Interviewer: The target is a DinB family protein, with this sequence: MTVQEHLKASFVLPDFMMEHYLMDLSDEDLMVRPLPVINHFKWQLGHLVQGEHSHMNELKFRRMPELPEGFADLFTKETAKIDDPAFFPSKESLVETMTEQRKGTLQILDGLSESDLESETPEAIRYFGPKVGNVFSGEVIHWMLHVGQLTVLRKYLGKQTF

The starting minibinder is: MFNLSKEELRARLREVLDRLRDGQEDLSYSEILRLSAKAGIIIIELDERGDVDIDKDEDIVEFLKISNDI

Here is the predicted structure of the unmutated complex.
Amino acid sequence: MTVQEHLKASFVLPDFMMEHYLMDLSDEDLMVRPLPVINHFKWQLGHLVQGEHSHMNELKFRRMPELPEGFADLFTKETAKIDDPAFFPSKESLVETMTEQRKGTLQILDGLSESDLESETPEAIRYFGPKVGNVFSGEVIHWMLHVGQLTVLRKYLGKQTF
Amino acid sequence: MFNLSKEELRARLREVLDRLRDGQEDLSYSEILRLSAKAGIIIIELDERGDVDIDKDEDIVEFLKISNDI
Repeated sequence: MTVQEHLKASFVLPDFMMEHYLMDLSDEDLMVRPLPVINHFKWQLGHLVQGEHSHMNELKFRRMPELPEGFADLFTKETAKIDDPAFFPSKESLVETMTEQRKGTLQILDGLSESDLESETPEAIRYFGPKVGNVFSGEVIHWMLHVGQLTVLRKYLGKQTF
Repeated sequence: MFNLSKEELRARLREVLDRLRDGQEDLSYSEILRLSAKAGIIIIELDERGDVDIDKDEDIVEFLKISNDI
């Protein structure tokens, strides 16, 4: 298995879990905080999508699909405190954007050689690791962290385990 | 492969959370991200087994607080 093939396969789990864990959650459910200081999942999902968009564009290989107008302004440290559901995109819009951005990530990955994946990570995102391949594994890991948080939210809401 | 007992999963979760708490000054962002995601994966497994009361579980609450800024 090549590094490219391994990385592509590693997105299967977070993609499956995010998709299925969101399926039975309402728009209102995503605004719930399991503890007062914990970010609601609408913010968390937008944060993940914005992060993926920015990280993949920083590789400067292929442009990611454009985000909806004003998307980045909706998901900042300051907006995490906002409880007004009208401030944030709908669940449907966030899921659509998530899906579109992941297609962009996988298209970029599909076009990278083993030597590209072994090349030096751009300085601006080197916190993922020294090699370009670390940026992709970093995205997988980042999304799985938030799947863990979503599991807690689901249990807090009384949703069934899959 | 993941045939760890409830007790083993809980011990592993506590170890990861302790590493995150104690390693604040020496862990890189990548290490923090990896450890936090590992904690999340353990929580997913414990929840699938019905082994957690998430509202009252001190380790789960700690996970939420640690991961909130990630």

All structures and binding effects here come from computation, not measurement. How does the binder fare with p.Ser30Ala + p.Ile43Thr?

Designer: It ranks far worse. Binder Ser30 hydrogen-bonds to the backbone of target Phe128, which alanine's side chain cannot do. Position 43 only grazes the target before and after. The lost bond is a plausible cause, but neither mutation is isolated.

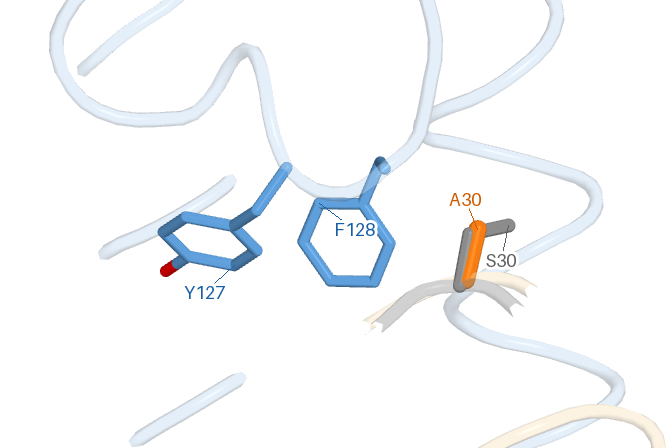
Binder p.Ser30Ala beside target Tyr127 and Phe128, with the old side chain gray, the new one orange and target residues blue. Here and below, any dashes link polar atoms that lie close in one sampled model; some don't hold up in repeat predictions, and the text doesn't count them.

Interviewer: What about p.Ile54Tyr?

Designer: That is a large predicted loss. Ile54, in a binder loop, rests against target Val152 and Lys155. With tyrosine, no reliable binding arrangement emerges, perhaps because the ring is too bulky there.

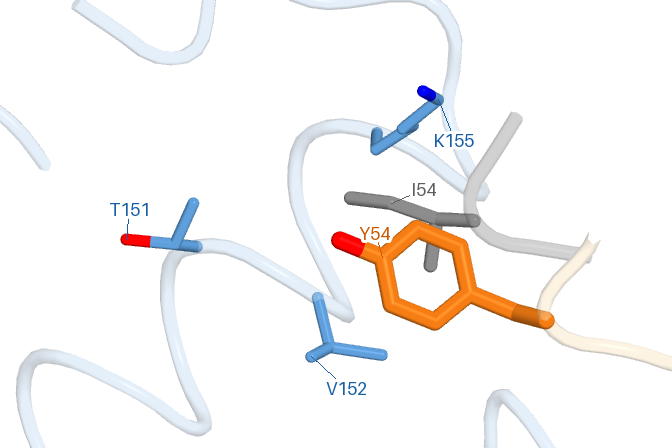
Binder p.Ile54Tyr with target Thr151, Val152 and Lys155.

Interviewer: And p.Glu48Ala?

Designer: It ranks better and becomes the template, the design that further mutations build on. Glu48, on binder helix 2, lies against target Thr161, which alanine hardly reaches. The contacts don't explain the gain, though alanine's preference for helices may help.

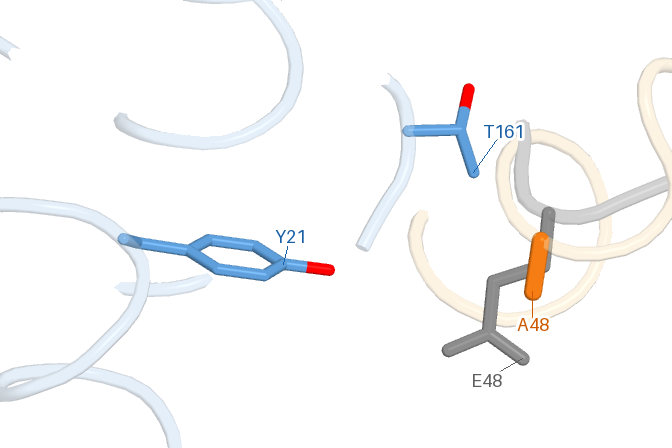
Binder p.Glu48Ala with target Tyr21 and Thr161.

Interviewer: What does p.Gly40Val do?

Designer: Predicted affinity is much lower. The helix 2 glycine just brushes target Gly148. Valine presses on target Leu145 and Gly148, but binder Ala37 and Ile41 lose their contacts with target Ile141, Leu145 and Met144. The added bulk probably wedges the helices apart.

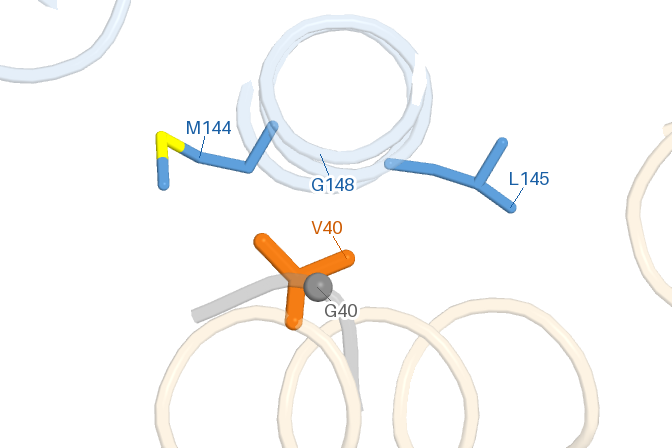
Binder p.Gly40Val with target Met144, Leu145 and Gly148.

Interviewer: How about p.Ser36Leu + p.Leu64Lys?

Designer: The pair is computed to be highly unfavorable, with no dependable placement on the target. In the template, Ser36 meets target Leu145, while Leu64 on helix 3 nestles among target Pro34, Leu35, Ile38, Gln149 and Val152. A charge may suit that mostly nonpolar patch poorly, though either mutation could be responsible.

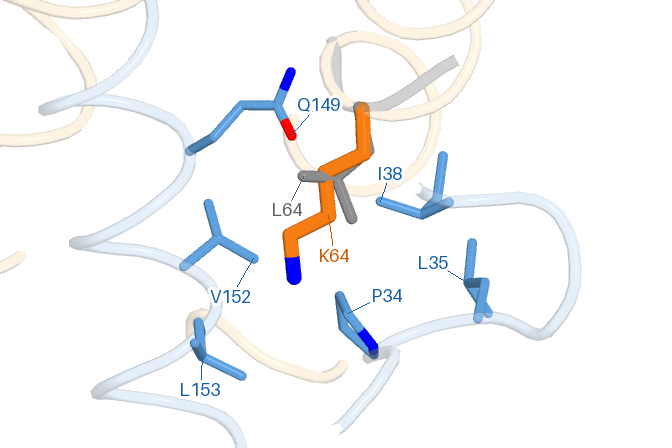
Binder p.Leu64Lys, overlaid on the template's pose, with target Pro34, Leu35, Ile38 and Val152.

Interviewer: What happens with p.Ile60Ser + p.Phe63Gln?

Designer: This design ranks far worse, and its binding mode is uncertain. On binder helix 3, Ile60 contacts target Val152, and Phe63 covers target Gly148 and Gln149. Making both polar presumably sacrifices hydrophobic packing.

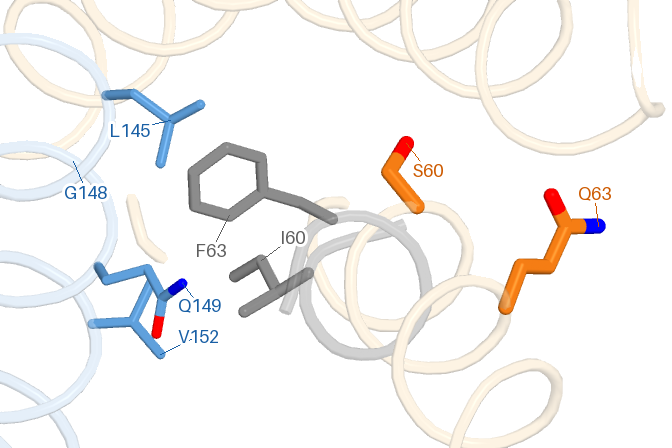
Binder p.Ile60Ser + p.Phe63Gln, overlaid on the template's pose, with target Gly148, Gln149 and Val152.

Interviewer: And p.Phe63Ile by itself?

Designer: A large predicted loss. Isoleucine only skims target Gln149, and binder Ile41 and Ile60 lose target Met144 and Val152, although contacts appear elsewhere. Hydrophobicity alone seems insufficient: the broad ring may be needed to reach target Gly148, which has no side chain.

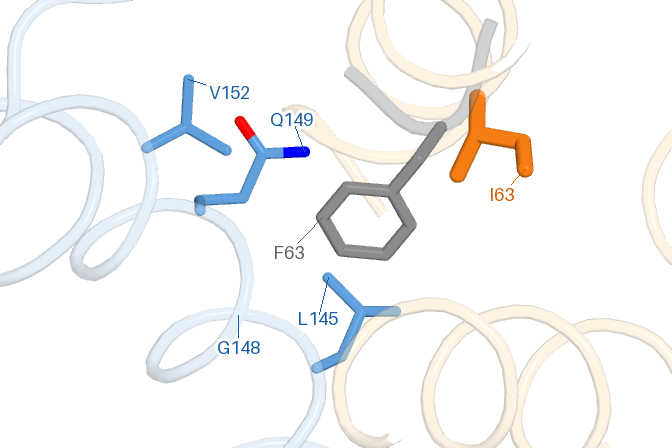
Binder p.Phe63Ile with target Leu145, Gly148, Gln149 and Val152.

Interviewer: Where does p.Leu64Phe + p.Ile70Ala land?

Designer: Its predicted affinity is far lower, and the complex is poorly defined. Binder Ile70, the terminal residue, leans on target Leu145 and hydrogen-bonds through its backbone to target His47 and His142. Alanine offers less packing surface, while phenylalanine might crowd the patch around target Ile38. Their effects can't be separated.

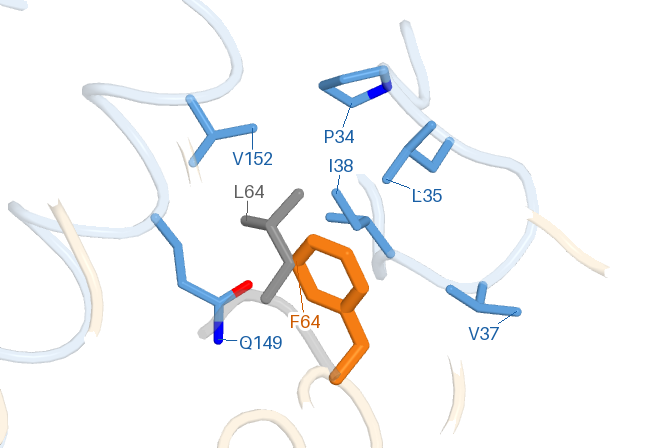
Binder p.Leu64Phe with target Pro34, Leu35, Ile38 and Val152.

Interviewer: What of p.Ala37Leu + p.Leu64Trp?

Designer: It ranks much worse, with no trustworthy bound structure. Binder Ala37 sits against target Ile141 and Leu145, and binder Leu64 fits between a target loop and helix. Both grow, so overcrowding at either is a reasonable guess.

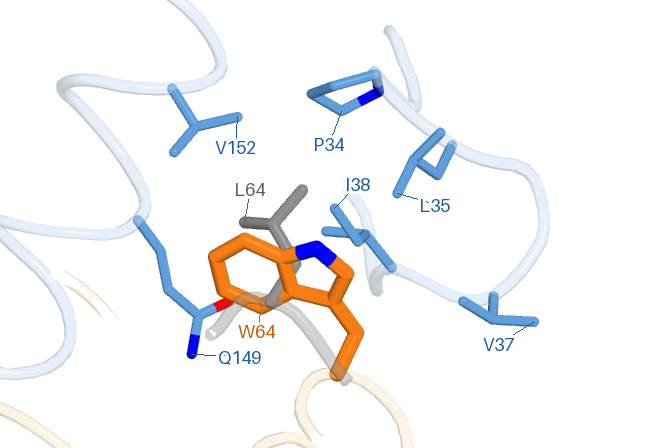
Binder p.Leu64Trp with target Pro34, Leu35, Ile38 and Val152.

Interviewer: How does p.Ile43Val + p.Val61Thr compare?

Designer: It is a predicted gain and becomes the template. Binder position 43 still grazes target Gly148, Thr151 and Val152, and Thr61, shaped like valine, keeps the contact with target Leu35. Binder Lys65 picks up target Val37. These small differences don't clearly explain the gain or credit either mutation.

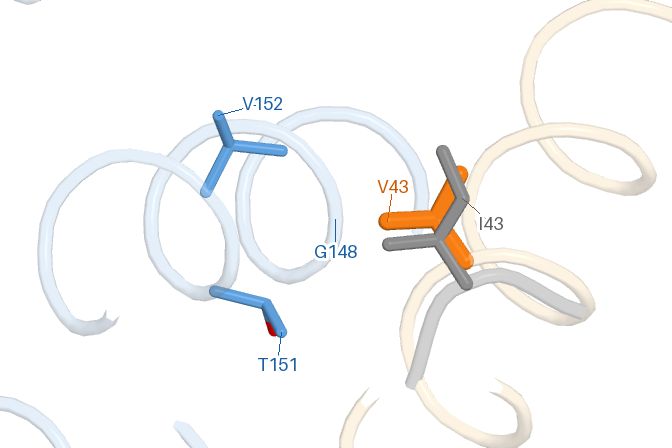
Binder p.Ile43Val with target Gly148, Thr151 and Val152.

Interviewer: And p.Asp55Ser?

Designer: The ranking is about the same, so the template stays. Neither residue at this binder loop position touches the target consistently. Elsewhere, binder Asp47 gains a salt bridge to target Lys155, and binder Leu64 loses target Pro34.

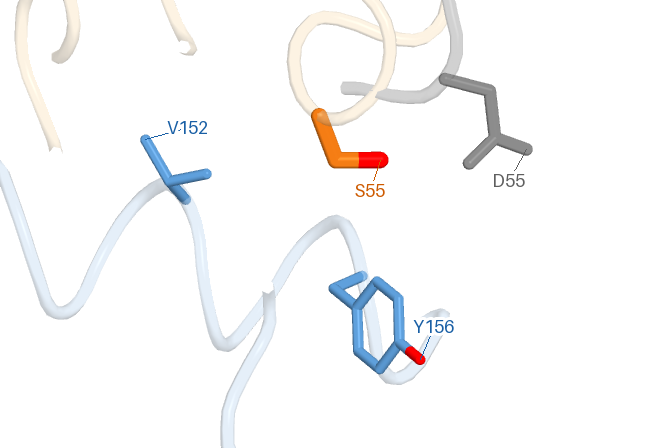
Binder p.Asp55Ser, with the old binder overlaid on the new pose, near target Val152 and Tyr156.

Interviewer: What comes of p.Ile44Tyr + p.Ile70Phe?

Designer: It is computed to be strongly unfavorable, leaving the binder's placement unresolved. Ile44 on binder helix 2 fits against target Met17, Val147 and Gly148, while binder Ile70 lies by target Leu145. Aromatic rings may overfill either site, or disturb the terminal backbone's hydrogen bonds.

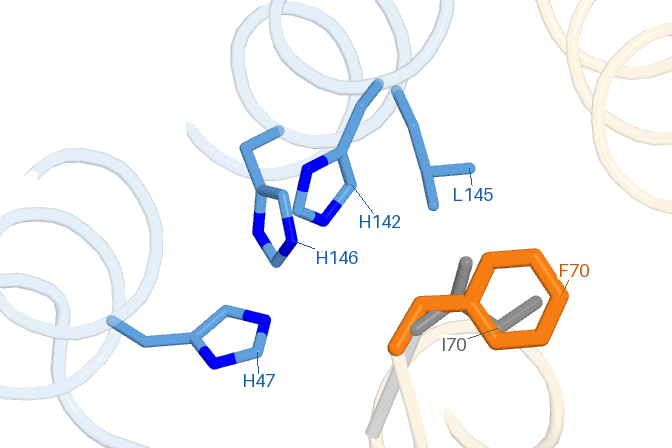
Binder p.Ile70Phe with target His47, His142, Leu145 and His146.

Interviewer: How about p.Ile44Trp + p.Ile60Leu?

Designer: Predicted affinity is much lower, again without a reliable complex. Both designs with an aromatic residue at binder position 44 fare badly, suggesting limited room near target Val147 and Gly148. Each carries another mutation, however, and here leucine could alter the fit against target Val152.

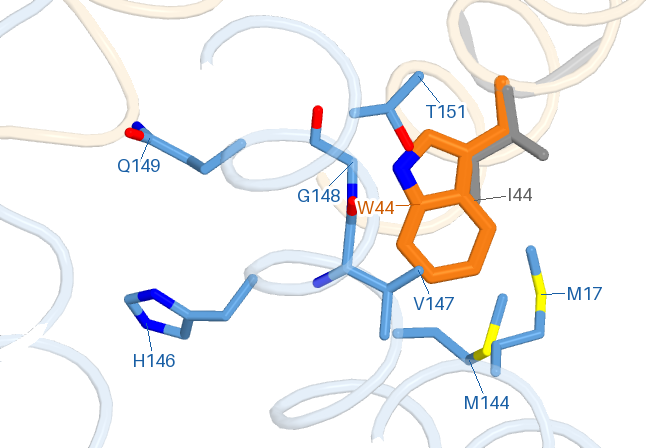
Binder p.Ile44Trp, overlaid on the template's pose, with target Met17, Val147 and Gly148.

Interviewer: What does p.Ser36Phe + p.Asn68Thr give?

Designer: A large predicted loss. Asn68 on binder helix 3 hydrogen-bonds to the backbones of target Val37 and Asn39. The shorter threonine keeps bonds to Asn39 but loses Val37. Binder Phe36 still meets target Leu145, yet binder Leu33, Ile41 and Leu64 each shed contact. Lost bonding and added bulk may both contribute.

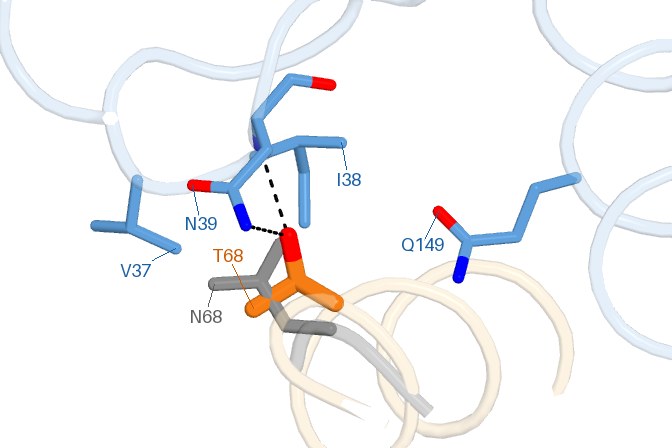
Binder p.Asn68Thr with target Val37, Ile38 and Asn39.

Interviewer: And p.Leu33Gln?

Designer: It ranks worse. Leu33 on binder helix 2 is tucked against target Phe128, Gly138, Ile141 and His142. Glutamine makes only glancing contact with them, suggesting that this largely nonpolar surface prefers a hydrocarbon to an amide.

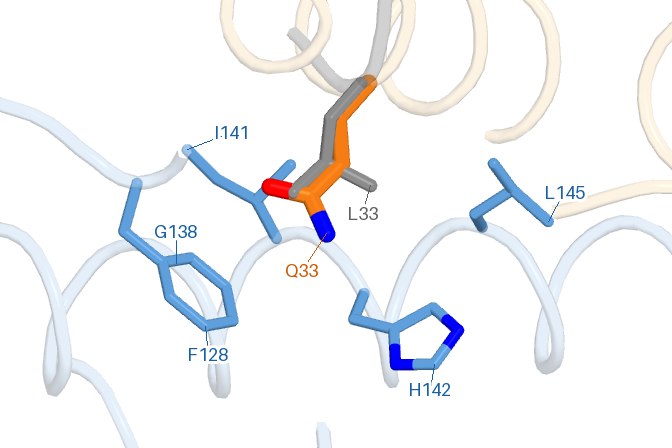
Binder p.Leu33Gln with target Phe128, Gly138, Ile141 and His142.

Interviewer: What happens with p.Val43Thr + p.Ile54Val?

Designer: The pair is computed to be favorable and becomes the template. Binder Thr43 retains valine's light contacts. Binder position 54 trades target Pro34, Val152 and Tyr156 for Lys155, and neighboring Asp55 now meets target Lys155 and Tyr156. Binder Ile60 and Leu64 lose target Val152 and Pro34, respectively. The loop may settle more comfortably, but neither mutation is isolated.

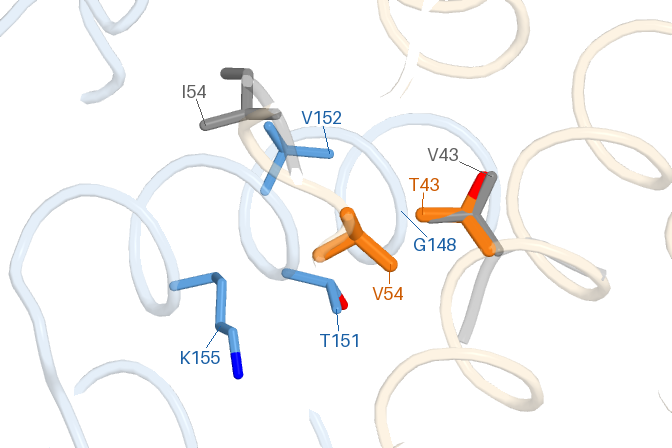
Binder p.Val43Thr + p.Ile54Val, with the old binder overlaid on the new pose, beside target Gly148, Thr151, Val152 and Lys155.

Interviewer: How does p.Asp55Ser do on this template?

Designer: Predicted affinity is essentially unchanged, and the template keeps Asp55. Serine also contacts target Lys155 and Tyr156, so the charge seems dispensable. Binder Asp53 and Val54 gain contacts, while binder Ser30 loses its bond to target Phe128, a reason not to blame the first design's loss on that bond alone.

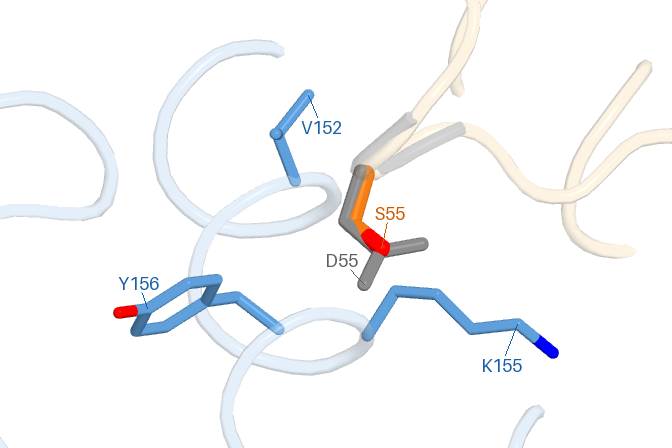
Binder p.Asp55Ser with target Val152, Lys155 and Tyr156.

Interviewer: Which design is best overall?

Designer: The one carrying p.Ile43Thr + p.Glu48Ala + p.Ile54Val + p.Val61Thr. It ranks far better than the start, with a confidently predicted interface. Its sequence is: MFNLSKEELRARLREVLDRLRDGQEDLSYSEILRLSAKAGIITIELDARGDVDVDKDEDITEFLKISNDI

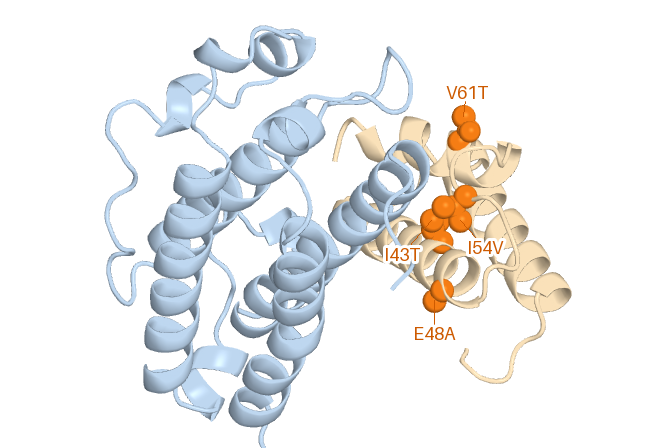
The final complex, with the target pale blue, the binder pale orange and side chains that differ from the start as orange spheres.

Interviewer: So what does this target want from a binder?

Designer: The predictions favor a close, mostly nonpolar fit along the target helix from Gly138 to Val152. On the binder, that means leucine at 33, tiny glycine at 40 and phenylalanine's ring at 63. Paired mutations suggest, less firmly, keeping 36 and 37 small and 44, 64 and 70 aliphatic.

Modelled hydrogen bonds anchor the ends: binder Ser30 to target Phe128, binder Ser67 to target Gln149, binder Asn68 to target Val37 and Asn39, and the binder's terminal backbone to target His47 and His142.

The predicted gains come with smaller or similarly sized residues at the binder's margins: alanine at 48 and, in combinations, valine or threonine at 43, valine at 54 and threonine at 61. The predictions argue against extra bulk in the central interface, tyrosine at 54, and polar or charged replacements for the main hydrophobic contacts.